User: The target, a bacterial histidine phosphatase family protein, is: MSVLVLVKHALPQIDPMVPANQWRLSEEGQHFSQVLAQRLAQYELDLIFSSVEPKAIETAQIVATALEKPFEVVKDLHEHDRNSVGFLEKKRFEASVAQFFNQPDLLTFGNETANQAHHRFSRAVMGIIEKYTDKNIVLITHGTVLTLFVSRLVGIEPFAFWKDLELPSWVVLSHPDLGLRSVCKSINNENANGGNRS
The starting nanobody is: EVQLVESGGGTVQPGGSLRLSCEVSGTFPRIQNYGWDRQAPGKQRELVATIQRTGKASYADSVKGRFAISRDKDKNTVYLEMNNLKPEDTAVYYCDVIVISRDGGDPEQSWGQGTQVTVSS

Here is the predicted structure of the unmutated complex.
Amino acid sequence: MSVLVLVKHALPQIDPMVPANQWRLSEEGQHFSQVLAQRLAQYELDLIFSSVEPKAIETAQIVATALEKPFEVVKDLHEHDRNSVGFLEKKRFEASVAQFFNQPDLLTFGNETANQAHHRFSRAVMGIIEKYTDKNIVLITHGTVLTLFVSRLVGIEPFAFWKDLELPSWVVLSHPDLGLRSVCKSINNENANGGNRS
Amino acid sequence: EVQLVESGGGTVQPGGSLRLSCEVSGTFPRIQNYGWDRQAPGKQRELVATIQRTGKASYADSVKGRFAISRDKDKNTVYLEMNNLKPEDTAVYYCDVIVISRDGGDPEQSWGQGTQVTVSS
């Protein structure tokens, strides 16, 4: 049975003057990506795919180099489109994300509804796994779209799950049946609470 | 945990200059970003300038070429040099920082109490 690993990218260098989809990895994020690669080695990955966003690409490049594999950038694995929203104070950001999950068919936050973001991301994921049915696959992506996919697949509350994901974190699903095998919310602590600002 | 103390505000004539200072102290894991925001009466707070721990600075279009942000690492102090001041620059100016944890937890932004800058016409 093959695995599908969904990875939230490592810690970016935050720049409030620039939309988040342009941010690159911080020095800490580069280090955490090296640790991530060590943890992902256990899955014997065949294929590595990345979202188009620089922080995801840089996370994937570090993992790919460490595992001696190439990676491919794939469209539509990017984060929930909220680039028209400026840099928000943490409590306001989390309240907006909570409302976004709670009202998934209304445009309450950013430029996509939760349903639109879920549909976009799911189509991209399904296109990959249908093409590579017998391969161990990792997708380097983002917290909100990862949460939408996983929470709806297994029927769990999305906001609490989203809030706990650190930078980086990952979920392991069986492939192709998409059964949940494990959740690693933190590379340093299996039960650590984490954030999702990126 | 993070304490931010701004100083250097005051009243100047148009075309004048001011230098704001922000002393950063307290207990915190790591600062990723420093910045200055401002809020004029009846308007929303706006980002004015940022500087990364690496020294990379960025500015709002309304202040480019007139304002300069800098740091003194030894004093843990952030400065905003404001030149060629205009009546439109009248506002309360707030120092801010973005703090991150070593464990990859969520970044958190903190602001100081603010310092008044008044440019009288």
Where do they meet?

Advisor: Every structure and binding outcome here comes from prediction, not measurement. Numbering is sequential along each chain, with no antibody scheme. The site centres on the target's L11 to M17 loop, touched by the binder's Q32 in CDR1, framework L47, T50, Q52 and S58 in CDR2, and I98, I100 and P107 in CDR3. CDR3 also reaches target F87, K90 and L167.

User: In terms of binding, is N33R+S58G+D103S an improvement or a regression over the start?

Advisor: A large predicted regression. Originally, N33 in CDR1 and D103 in CDR3 only graze the target, while S58 rests on target M17. Arginine adds bulk and glycine removes a side chain, but this design has no reliable pose to show what matters.

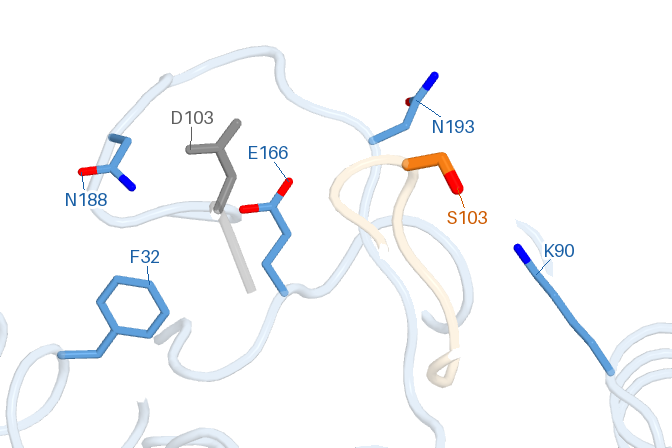
D103S laid onto the earlier pose near target E166 and N188, with the old side chain gray, the new one orange and target residues blue. The close-ups each come from a single predicted structure, whose polar contacts are dashed; the description keeps to bonds found in a majority of the models.

User: Does Q32L+D103T+P107D improve complementarity at the interface?

Advisor: No, predicted binding worsens sharply, and the binder cannot be placed with confidence. Leucine cannot make Q32's side-chain hydrogen bonds to the backbone of target P12 and I14, and aspartate puts charge where P107 meets nonpolar I14. Either could contribute.

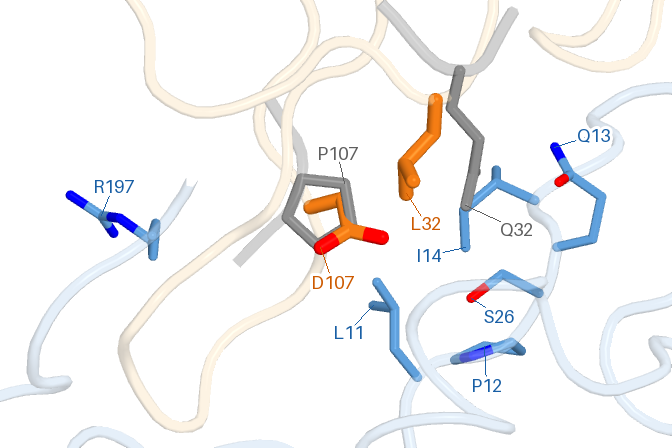
Q32L and P107D with target P12, Q13 and I14.

User: Does I100K+D103R+D106N strengthen or weaken the complex?

Advisor: It weakens the modelled complex. In CDR3, K100 and R103 form salt bridges with target E28 and D164 respectively, and N106 meets target F93. However, binder R30 loses its own bridge to E28, and Q32 loses a backbone hydrogen bond to target Q13, possibly outweighing the gains.

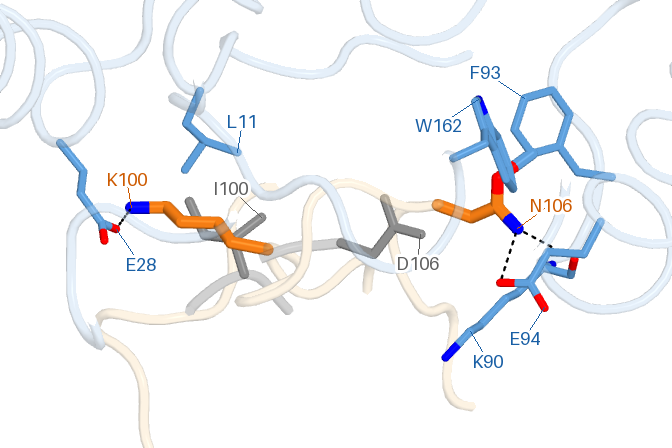
D106N and I100K near target L11, E28 and F93, with the old binder laid onto the new pose.

User: Is T50M+R102F+G104W positive, negative or null for affinity?

Advisor: Strongly negative, by prediction. M50 keeps target P16 but loses M17, as does binder S58. In CDR3, F102 finds no steady partner, and W104 trades glycine's backbone hydrogen bond with target L167 for packing on target F32. The added bulk seems to cost more than it brings.

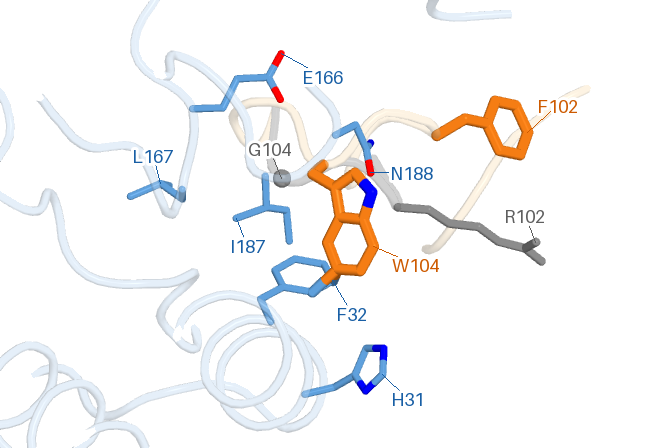
G104W and R102F with target F32, E166 and L167.

User: Is N33V+D106N an improvement or a regression over the running best?

Advisor: A predicted improvement. V33 packs against target I14, which asparagine only brushes. N106 removes a negative charge near target E94, lies against target K90 and F93, and hydrogen-bonds to K90 through its backbone. Better nonpolar fit and less repulsion may both help. The pair carries forward as the running best.

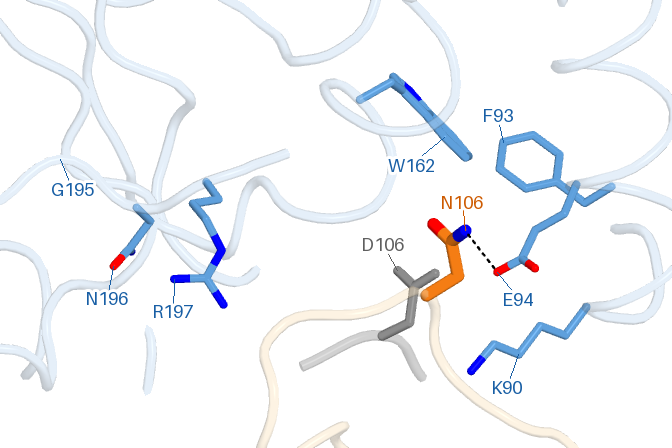
D106N with target K90, F93 and E94.

User: Does T50Q+D103I improve the fit with the target?

Advisor: No, computed binding is much worse. Q50 gains a hydrogen bond to target D15 but gives up threonine's packing on P16, while I103 reaches target F32. The pose shifts, and binder Q52 takes over from Q32 in bonding to the target loop's backbone. Position 50 may need a compact side chain.

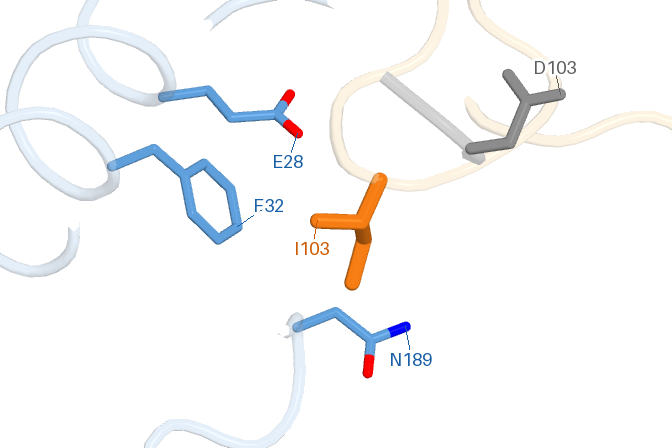
D103I near target E28 and F32, with the old binder laid onto the new pose.

User: Does Q32T+V33L+D103Y strengthen or weaken the complex?

Advisor: It is predicted to weaken it greatly. The shorter T32 still touches target I14 but lacks glutamine's hydrogen bonds. L33 moves from target I14 to P16, which binder T50 loses, suggesting crowding. Y103 gains packing on target F32 and N188, evidently without rescuing the design.

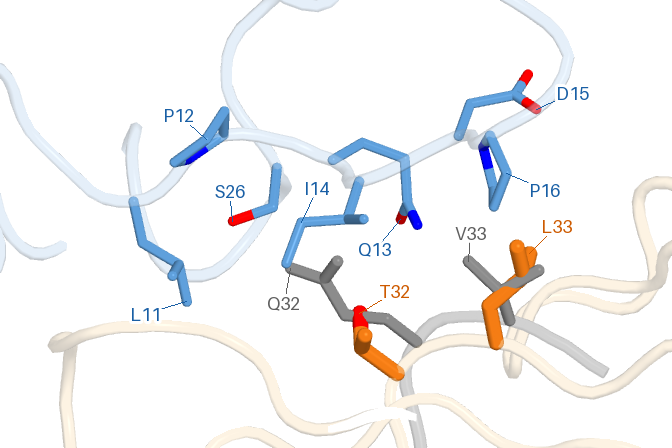
Q32T and V33L with target P12, I14 and P16.

User: Rate V99L+G104S+N106D as positive, negative or null for affinity.

Advisor: Strongly negative, as modelled. In CDR3, L99 only skims target I14, S104 gains backbone hydrogen bonds with target K8 and K163, and D106 leaves target K90 for a salt bridge with R82. But the pose shifts, and binder L47 loses target P16 and M17. The CDR3 gains may come at that patch's expense.

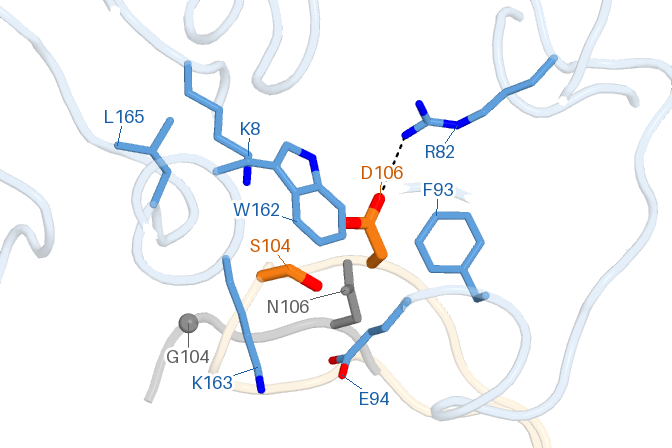
N106D and G104S with target K8, R82, W162 and K163.

User: For binding, is S58T+I98V+D103R an improvement or a regression?

Advisor: A predicted regression. T58 preserves contact with target M17, and R103 reaches target N188. V98, one carbon smaller than isoleucine, keeps target I14 but loses P16 and F87, while binder V33 comes off I14. Thinner hydrophobic packing is a plausible cause.

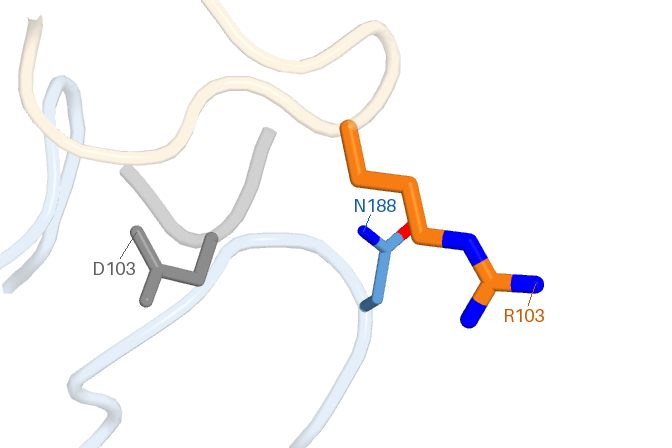
D103R beside target N188, with the old binder laid onto the new pose.

User: Does G104T+P107Y+E108K improve complementarity?

Advisor: No, expected binding falls steeply. In a shifted pose, T104 meets target E166, and Y107 keeps target I14 while adding a backbone hydrogen bond to K90. Further along CDR3, E108's packing and salt bridge with target K90 vanish. Lysine finds no lasting contact there, perhaps because like charges repel.

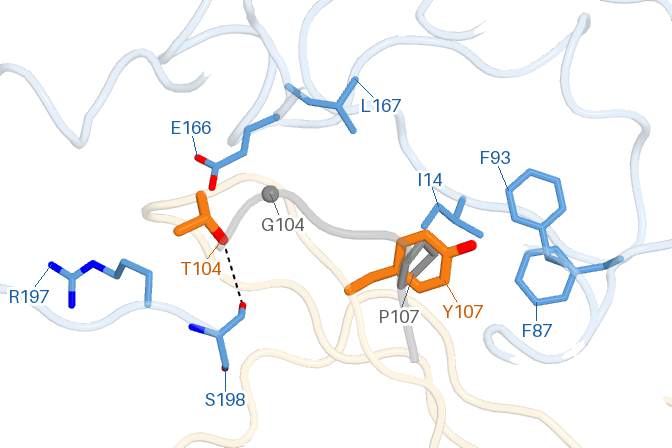
G104T and P107Y with target I14, F87 and E166.

User: Does Q52R+Y59N strengthen or weaken the complex?

Advisor: It weakens the predicted complex considerably. In CDR2, R52 retains packing on target Q13, adding a hydrogen bond to it and a salt bridge with target D15. Position 59 hardly reaches target M17 either way. These contacts do not explain the loss.

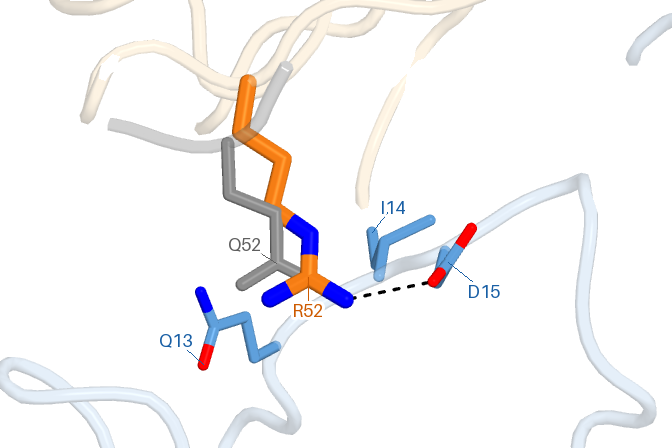
Q52R with target Q13, I14 and D15.

User: Is N106Y+P107F+E108Y positive, negative or null for affinity?

Advisor: Positive, by prediction, and it becomes the running best. Y106 leaves target K90 to lie against F93, E94 and W162, hydrogen-bonding to E94. Where proline touches only target I14, F107 also reaches L11, P12, W23 and L167. Y108 stays on target K90 without the salt bridge. The pose shifts, with binder Q52 bonding to target Q13 and I14 as Q32's hydrogen bonds disappear. Aromatic rings plausibly fill this largely nonpolar surface better, though no single replacement can be credited.

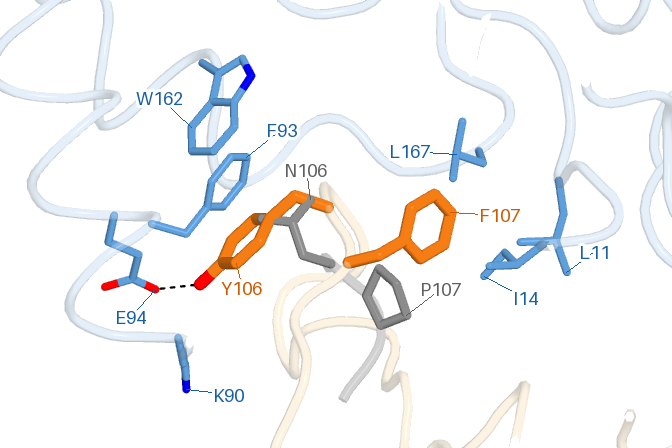
P107F and N106Y with target L11, I14, F93, E94 and W162.

User: Is Y106D+Y108E an improvement or a regression over the running best?

Advisor: A computed regression. D106 forms a salt bridge with target K90 but gives up tyrosine's contacts with F93, E94 and W162, and E108 only grazes K90. The pose moves, taking binder V33 off target I14 and P16. Since F107 remains, at least one of the tyrosines appears to matter.

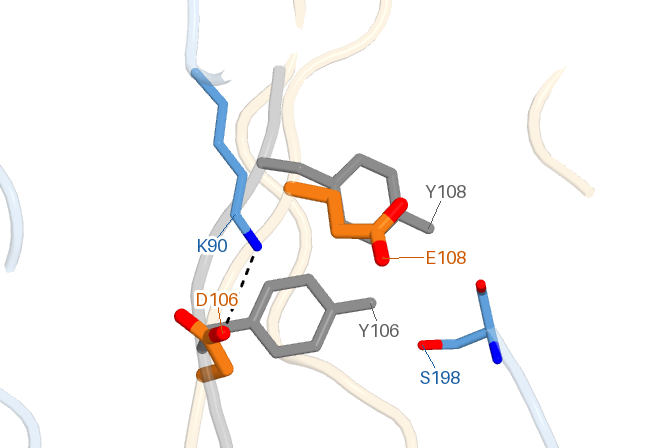
Y106D and Y108E near target K90, with the old binder laid onto the new pose.

User: Does D103W+G104K+Q109N improve the fit at the interface?

Advisor: No, predicted binding worsens greatly. W103 replaces a charge near target D164 with packing on E166 and N188, and K104's backbone bonds to target K8. N109 in CDR3 keeps glutamine's contacts with target F87 and L88. Binder F107 loses target L167, but that hardly explains so large a drop.

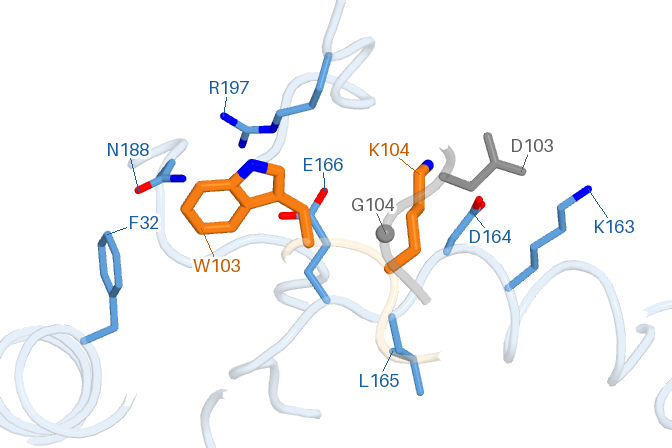
D103W and G104K near target D164, E166 and N188, with the old binder laid onto the new pose.

User: Does Y59K+G105N+Y108F strengthen or weaken the complex?

Advisor: It weakens it in the model. Contacts at 59 and 108 are unchanged. In CDR3, N105 keeps glycine's backbone hydrogen bond to target K8 and adds contacts along K163 to E166. Binder D103 now sits near target E166, so repulsion might offset those gains.

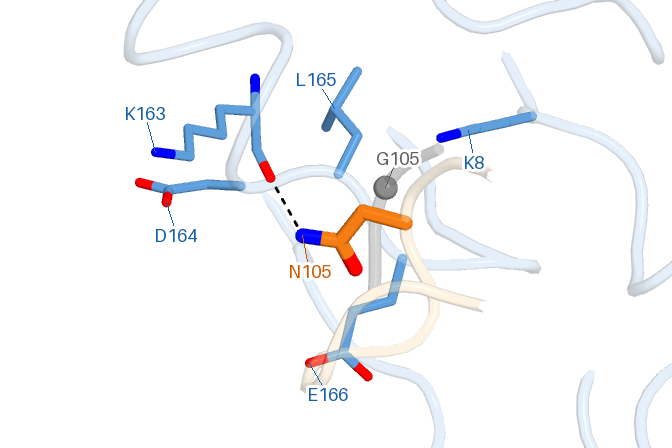
G105N with target K8 and K163 to E166.

User: Rate Y59E+I100L as positive, negative or null for affinity.

Advisor: Null, most likely: the prediction is on par, so the running best stays. Position 59 remains at the fringe of target M17, L100 touches target L11 more lightly than isoleucine, and binder F107 loses target W23. These small losses appear tolerated.

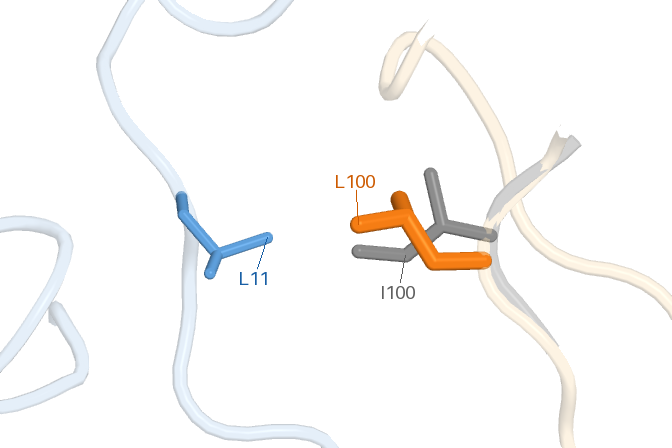
I100L beside target L11.

User: In terms of binding, is G104S+G105N an improvement or a regression?

Advisor: A predicted regression. S104 loses glycine's light touch on target L165 to L167. N105 keeps the bond to target K8, packs against L165 and E166, and hydrogen-bonds to L165's backbone. Contacts alone give no clear reason, but the turn may need backbone angles that glycine adopts most easily.

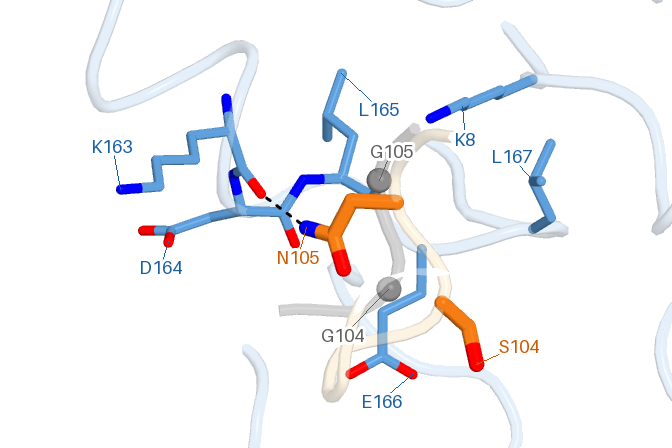
G105N and G104S with target K8, L165 and E166.

User: Does S58K+D103P+Q109K improve complementarity with the target?

Advisor: Yes, predicted binding improves, and all three are kept. K58 retains serine's contact with target M17 and reaches D15 for a salt bridge. P103 removes a negative charge near target D164 and may stiffen the loop. K109 preserves packing on target F87 and the backbone bond with L88. Binder G105 also gains a backbone hydrogen bond with target L165, and Y106 reaches target K163. Better charge matching may contribute, but the three effects cannot be separated.

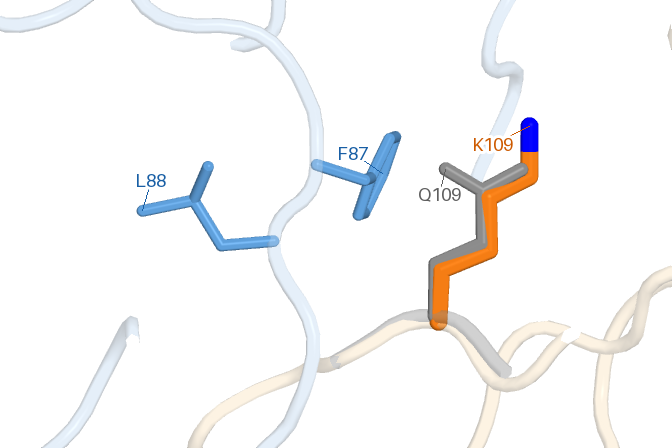
Q109K with target F87 and L88.

User: Which design is best overall?

Advisor: Relative to the start, it carries N33V+S58K+D103P+D106Y+P107F+E108Y+Q109K, with far better predicted binding and a confidently modelled interface. Its sequence is: EVQLVESGGGTVQPGGSLRLSCEVSGTFPRIQVYGWDRQAPGKQRELVATIQRTGKAKYADSVKGRFAISRDKDKNTVYLEMNNLKPEDTAVYYCDVIVISRPGGYFYKSWGQGTQVTVSS

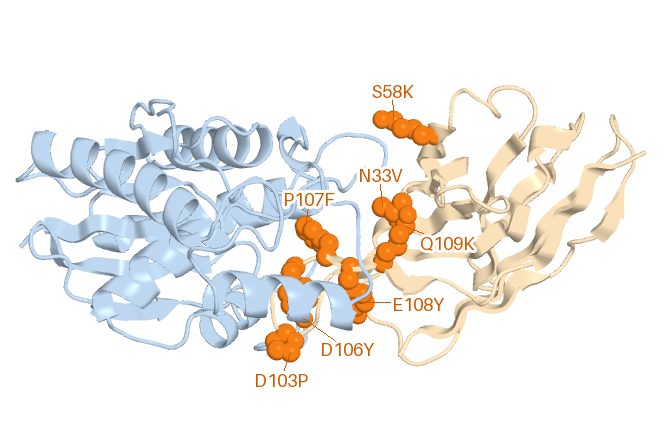
The whole final complex, with the target pale blue, the binder pale orange and side chains that differ from the start as orange spheres.

User: What does this target want from a binder?

Advisor: The predictions favor nonpolar cover for target I14, P16 and M17, supplied by binder V33, L47, a compact T50 and a full-length I98. Around that patch they favor polar partners: Q52 for target Q13 and the I14 backbone, and positive K58 for target D15.

In CDR3 they favor aromatics: Y106 against target F93, E94 and W162, F107 among target L11, I14, W23 and L167, and Y108 on target K90. Binder positions 105 and 109 add backbone hydrogen bonds.

They disfavor designs that enlarge binder 33 or 50, shrink 98, replace Q32 or Q52, put aspartate at 106, or give up the glycines at 104 and 105. Because the replacements come in groups, each preference is an inference. Even a new salt bridge can accompany worse predicted binding, so any gain should be weighed against contacts lost elsewhere.